Designing a minibinder against a Richelia aminoglycoside phosphotransferase

A tryptophan on a helix offers its broad ring at this site, flanked by hydrophobic side chains and a loop carrying an aspartate and a pair of valines. The target is an aminoglycoside phosphotransferase from an unclassified Richelia, possibly just one domain of it, and the binder has 83 residues.

Target sequence: MPKIEVYERIAKTVLNQYALVDEKIQFLGHSENVTFFVETATEKFLLRIHQPISVSTDKQWQRPDIIESELLWLTALHRHTDIVVQEPVQNQQGKWITQIIENDTLNILYCSLLHWIDGNISETRANIATSLPTRLTNGSIAST

Starting binder: MELTPEQIEQIREFVAELRRLKEELLAEVGEDADTDVIARVVRSGDLATVYLTVDGRTRSLPRLTSDLLPMPLKFDVILRRRR

The two are predicted to dock like this:
Amino acid sequence: MPKIEVYERIAKTVLNQYALVDEKIQFLGHSENVTFFVETATEKFLLRIHQPISVSTDKQWQRPDIIESELLWLTALHRHTDIVVQEPVQNQQGKWITQIIENDTLNILYCSLLHWIDGNISETRANIATSLPTRLTNGSIAST
Amino acid sequence: MELTPEQIEQIREFVAELRRLKEELLAEVGEDADTDVIARVVRSGDLATVYLTVDGRTRSLPRLTSDLLPMPLKFDVILRRRR
Repeated sequence: MPKIEVYERIAKTVLNQYALVDEKIQFLGHSENVTFFVETATEKFLLRIHQPISVSTDKQWQRPDIIESELLWLTALHRHTDIVVQEPVQNQQGKWITQIIENDTLNILYCSLLHWIDGNISETRANIATSLPTRLTNGSIAST
Repeated sequence: MELTPEQIEQIREFVAELRRLKEELLAEVGEDADTDVIARVVRSGDLATVYLTVDGRTRSLPRLTSDLLPMPLKFDVILRRRR
């Protein structure tokens, strides 16, 4: 697994594809995603690098169609309801998913940027956003 | 994104269901009605499971998905009105 410094370099490269000014980053964790807190003078974000720590059963979390489905739902909830969601941010090409190629391995990584939700709930939401879902339900995730 | 009126209604009905579950959870655990609740929705096949969490307490409810707008594999929301 790459060291945090490698992911910090990736995060900075990814963030260059967004219209942010003087952003600062802070590593939050690595479970389903590598996650960073991102802050500018006026705004706060969550950056996700979609590379799970366990690749064997979590490969689906890397698929761009799966990631895009989540982002479309979050966008729809934001636009058409009054509940609080982490709204996705489009990159400078108008895409919700940002692709980057890791120089050393030539692996493709997909990334997304979400608006941060202010308040005491922010730390709880960050933990939930970085946690793996329960693997077993009545409709078992492992069977797919 | 361009949703049909039926798809928008599906989303709003889903949110109304989440709010009802929030009210039930908060009443069960004795928390103030204005307490924020985090909902995580996880889909497997035709079944979505909603996990509601407050103060480390969790309740879950399975829900069948709809063909109108496919549920993503997972997402999280905070059951709190925007101001």

Every structure and effect described here comes from computer prediction, not from measurement.

At the start, the binder's first helix and the loop before its fourth strand surround that tryptophan, target W73. The strand then runs past target V84 into an arginine-rich tail. Swaps are always in the binder, and each mutant is compared with the current lead, initially the starting design. Swaps come in groups, so no outcome can be pinned on just one.

The first mutant combines R to L at position 43, P to L at 70 and P to L at 72. Predicted affinity is far lower, and no reliable pose emerges. In the lead, binder P70 hydrogen-bonds through its backbone to target W73, while P72 rests on target S69, E70 and W73. Prolines restrict the backbone, so replacing them may loosen this loop.

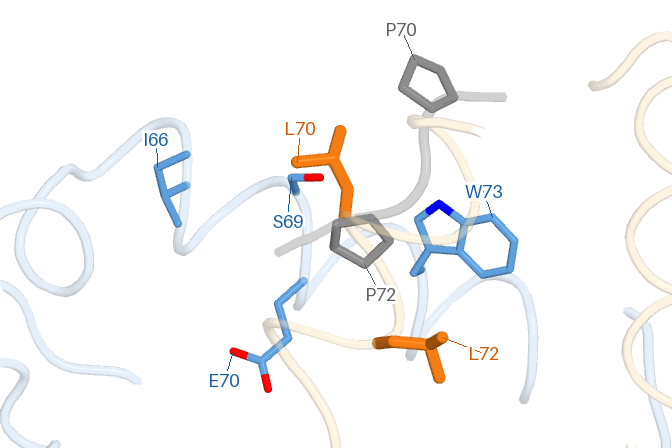
P to L at 70 and 72, laid onto the earlier pose near target I66, S69, E70 and W73, with old side chains gray, new ones orange and target residues blue. Throughout, dashed lines are the polar contacts of just the one model drawn; the discussion ignores those that don't recur across predictions.

With M to D at position 1, R to Y at 19 and R to V at 81, predicted affinity is about the same. Both arginines give up salt bridges to target D82, and position 1 only grazes target L72. The shifted binder gains a salt bridge from its R40 to target E32, which may compensate.

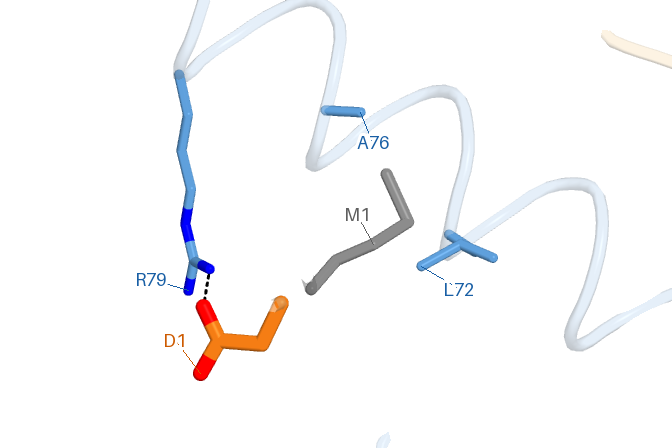
M to D at 1, with target L72, A76 and R79.

S to D at position 44, L to A at 64 and L to P at 73 are together expected to make little difference. Positions 44 and 64 stay clear of the target, and proline covers the same target residues as leucine did: Q60, W61 and I66.

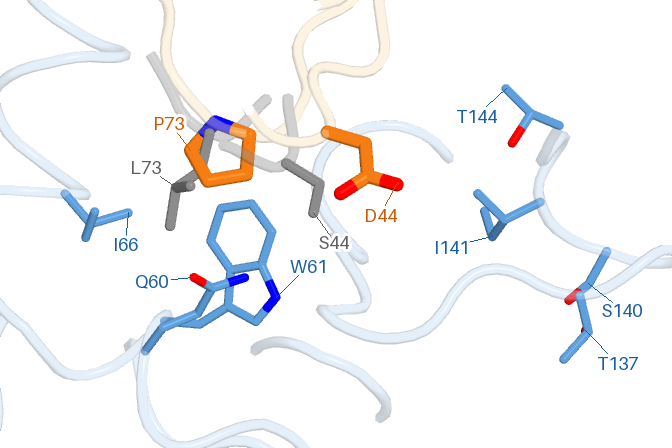
L to P at 73 and S to D at 44, with target Q60, W61, I66 and T137.

M to E at position 1, R to Q at 80 and R to I at 82 make a poorer predicted binder. It adopts a different pose, without the backbone hydrogen bonds from positions 80 and 82 to target V84 and D82. Isoleucine also lacks arginine's long polar reach toward target H78 and T81, so the tail probably loses its anchor.

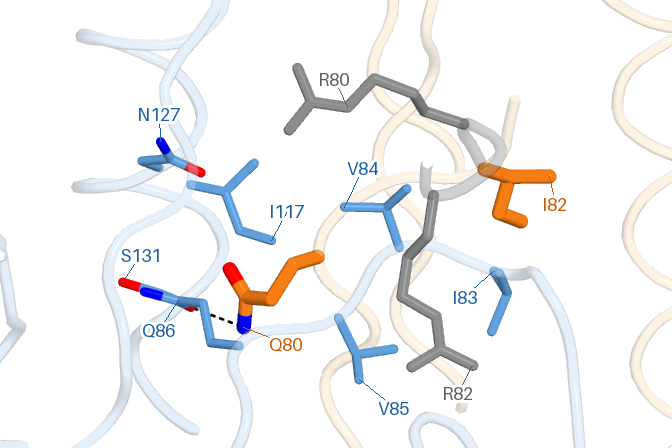
R to Q at 80 and R to I at 82, with the old binder laid onto the new pose near target I83, V84 and V85.

Next come R to Q at position 19, R to H at 43 and R to K at 80, which are expected to hurt. Q19 forms no salt bridge with target D82. K80 retains the charge and still touches target V84, but the backbone bond is gone, suggesting that charge alone is insufficient there.

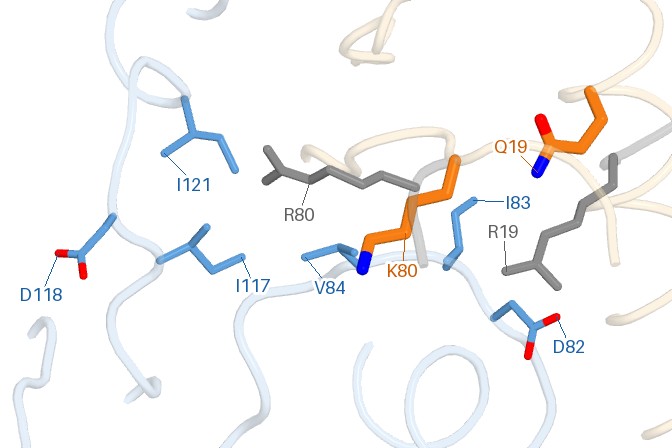
R to K at 80 and R to Q at 19, with target D82, V84 and D118.

I to V at position 38, D to E at 76 and I to V at 78 give higher predicted affinity, and this mutant becomes the current lead. Positions 38 and 76 let go of target I128. V78 keeps its backbone bond to target V84 and now nestles against that side chain as well as target I117. The smaller valines may let the binder settle differently: its R40 reaches target E32, its P72 moves onto target Q60, W61 and I66, and its L73 moves onto target S69, E70 and W73.

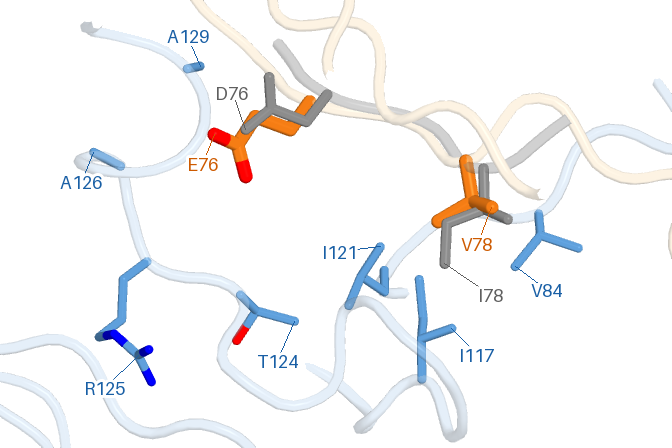
I to V at 78 and D to E at 76, with target V84, I117 and I121.

A mutant with R to A at position 12, P to R at 72 and R to S at 82 is a much poorer predicted binder. Alanine drops the hydrogen bond to the backbone of target H80. R72 and S82 find new bonds to target Q60 and D82, but these apparently cannot replace proline's fit against target W61 and arginine's hold on the backbone of target T81 and I83.

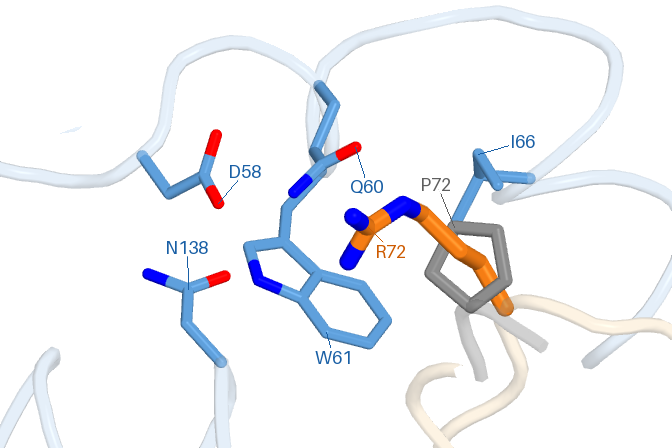
P to R at 72, with target Q60, W61 and I66.

Predicted affinity falls sharply with L to I at position 69, L to Y at 73 and R to H at 80. I69 still touches target W73, but the tyrosine lies against target W61 and I66, perhaps too bulky for leucine's place. H80 of the binder makes no lasting contact, and its R40 parts from target E32.

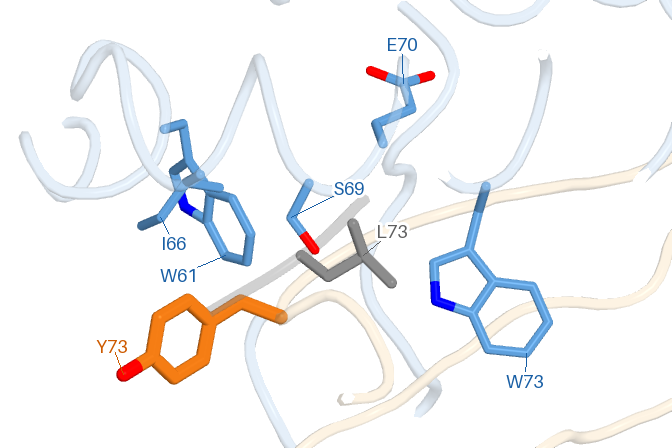
L to Y at 73, with target W61, I66, E70 and W73.

L to V at position 68, V to I at 77 and R to Y at 82 are expected to hurt. I77 meets target I83 and V85 just as valine did, and position 68 had little contact to lose. The likelier cost is Y82, which abandons arginine's bonds to the target backbone.

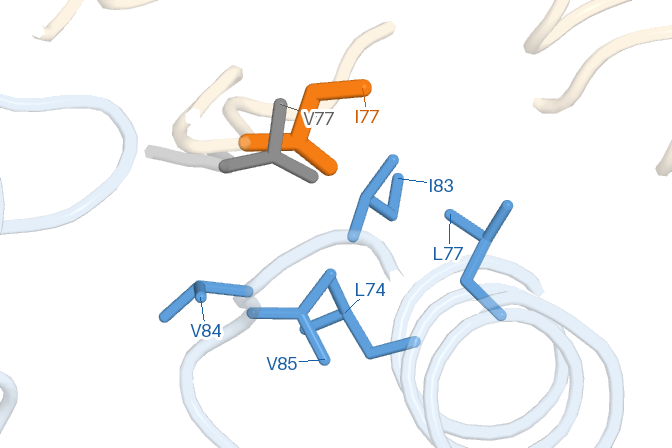
V to I at 77, with target L77, I83 and V85.

The combination of V to E at position 29, R to F at 80 and R to Q at 81 has lower predicted affinity. Positions 29 and 81 have no stable contact before or after. F80 leans on target V84, but its ring cannot donate arginine's hydrogen bond to the backbone of target D118.

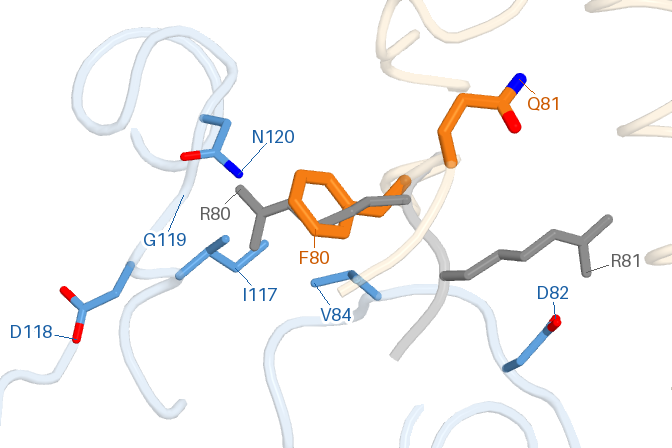
R to F at 80 and R to Q at 81, with target D82, V84 and D118.

F to D at position 14, V to E at 38 and P to I at 72 are expected to hurt badly, and the complex has no trustworthy pose. Aspartate puts a charge where phenylalanine lay against target W73, and the loop again loses its proline. Either could plausibly disrupt the fit.

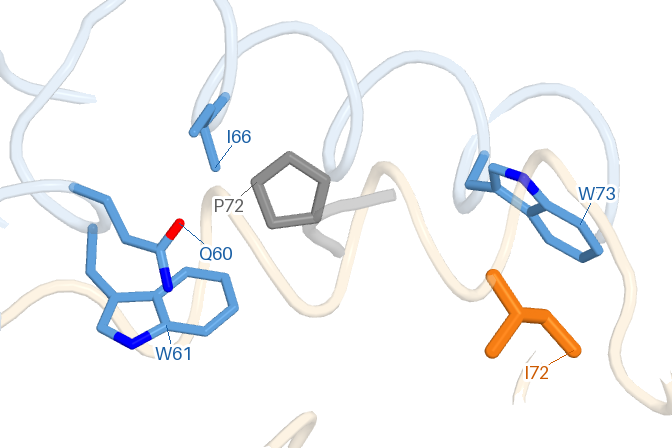
P to I at 72, laid onto the earlier pose near target Q60, W61, I66 and W73.

With V to L at position 42, R to T at 57 and V to F at 78, predicted affinity is much lower. The binder docks differently, and L42 misses target W61. F78 touches target I121 but loses the backbone bond to target V84, suggesting that a large ring does not fit where the chains pair.

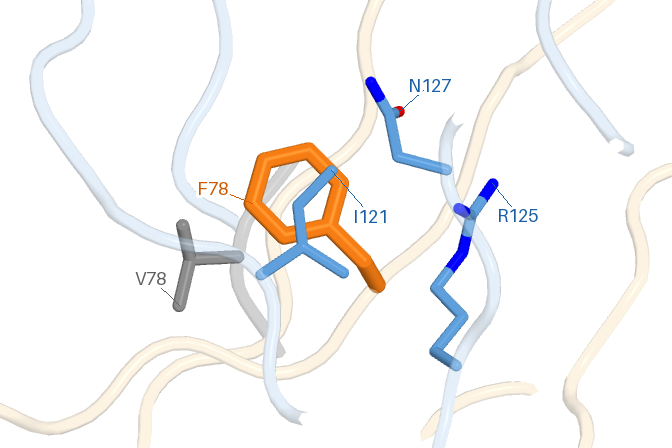
V to F at 78, with the old binder laid onto the new pose near target I121, R125 and N127.

D to G at position 36, L to F at 73 and R to V at 82 yield a poorer predicted binder. Like tyrosine, F73 leaves target E70 and W73 for target W61. V82 merely brushes target D82 and makes none of arginine's hydrogen bonds.

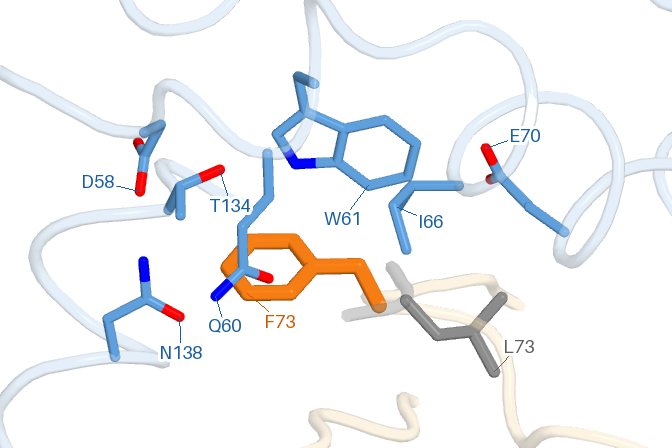
L to F at 73, with target Q60, W61, I66 and E70.

E to R at position 9, E to A at 13 and L to I at 73 are expected to help, and this mutant takes over as the current lead. I73 stays on target E70 and W73, and its branched side chain may suit the strand. Positions 9 and 13 lie off the interface, though they make the binder less negative. The contacts alone do not explain the gain.

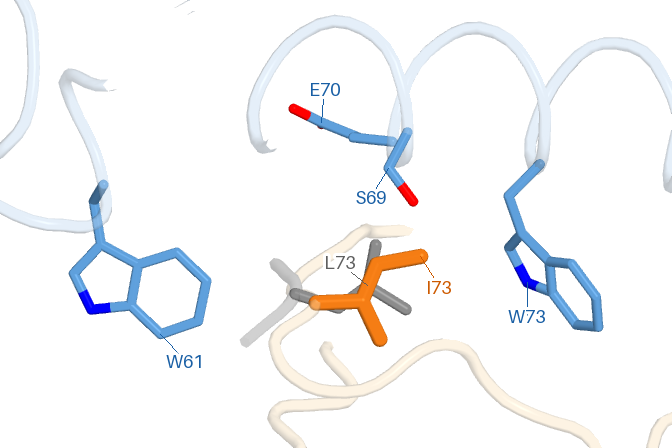
L to I at 73, with target S69, E70 and W73.

Predicted affinity drops steeply with I to E at position 8, S to D at 44 and K to G at 74. E8 nearly loses touch with target H80. Glycine removes both lysine's salt bridge to target E32 and the chain that lay along target W61, and binder R40 also leaves that glutamate. Since D44 was tolerated earlier, the other swaps are more suspect.

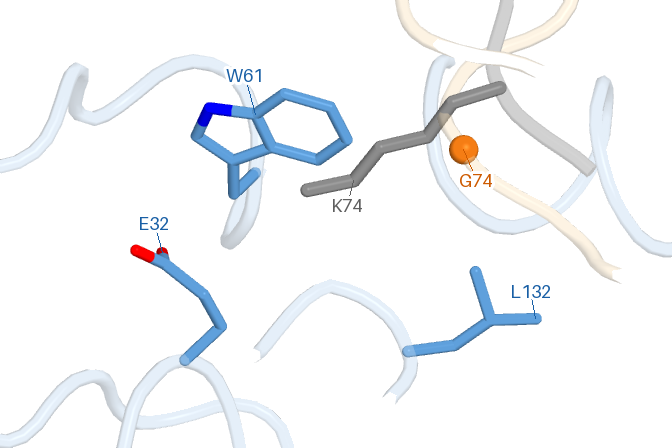
K to G at 74, with target E32, W61 and L132.

L to W at position 3, I to P at 73 and R to Q at 80 make a poorer predicted binder. W3 adds contact with target W73, A76 and H80, but P73 slips toward target W61 and I66, and Q80 loses the bonds to target V84 and D118. The added surface seems not to cover those losses.

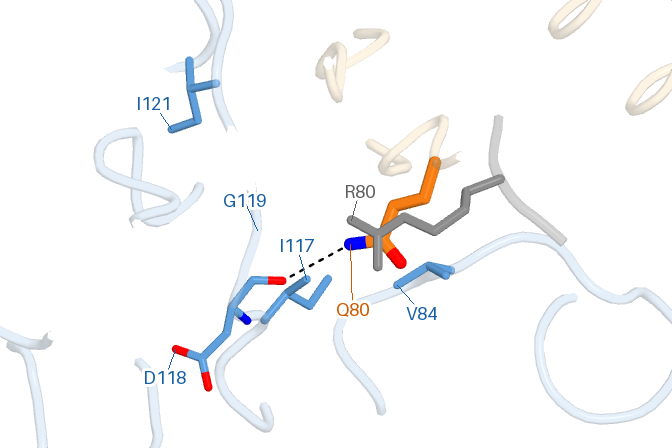
R to Q at 80, with target V84, I117 and D118.

T to S at position 58, P to F at 72 and E to P at 76 are expected to hurt greatly. F72 trades target Q60, W61 and I66 for target W73. P76 makes only glancing contacts, and with no backbone NH it may distort the strand.

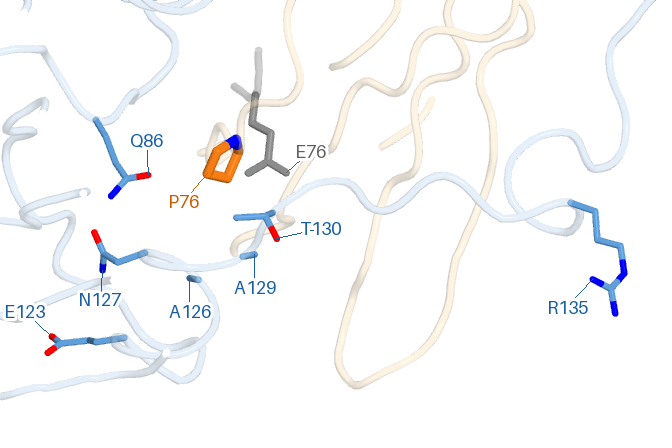
E to P at 76, with target Q86, A126 and N127.

I to A at position 11, L to A at 79 and R to E at 81 give far lower predicted affinity. The alanines still reach target W73 and I83 respectively, though with less hydrophobic bulk. E81 replaces a salt bridge to target D82 with a like charge, which may be harder to tolerate than the neutral valine tried earlier.

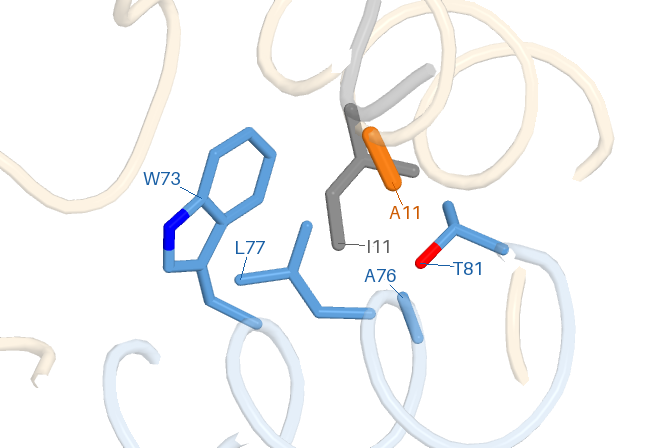
I to A at 11, with the old binder laid onto the new pose near target W73, A76 and L77.

The best design overall carries R9, A13, V38, I73, E76 and V78. It is a far better predicted binder than the start, with a confidently modelled interface.

Final binder: MELTPEQIRQIRAFVAELRRLKEELLAEVGEDADTDVVARVVRSGDLATVYLTVDGRTRSLPRLTSDLLPMPIKFEVVLRRRR

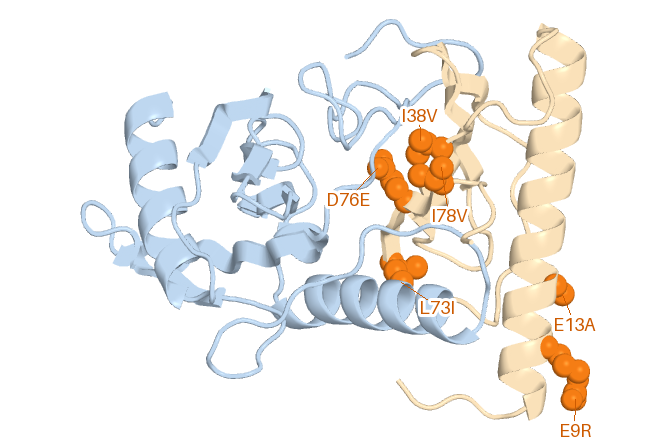
The final complex, with the target pale blue, the binder pale orange and side chains that differ from the start as orange spheres.

The predictions favor a hydrophobic collar around target W73, built from binder I11, L68, L69, P70, I73 and F75. Position 73 does best with isoleucine or leucine rather than an aromatic ring, and proline belongs at 72, against target Q60, W61 and I66. Compact aliphatic residues at 77 and 78 suit target I83, V84 and V85 and preserve the backbone pairing.

Around that core, the predictions favor positive side chains: binder R40 and K74 toward target E32, and R19 and R81 toward target D82, although that latter pair can be lost with little predicted change. Arginines at 80 and 82 hydrogen-bond to the target's backbone. Every mutant replacing P72, R80 or R82 is a poorer predicted binder, so the predictions argue for keeping them, and for avoiding bulk at 78, glycine at 74 and acidic residues beside target W73 or D82.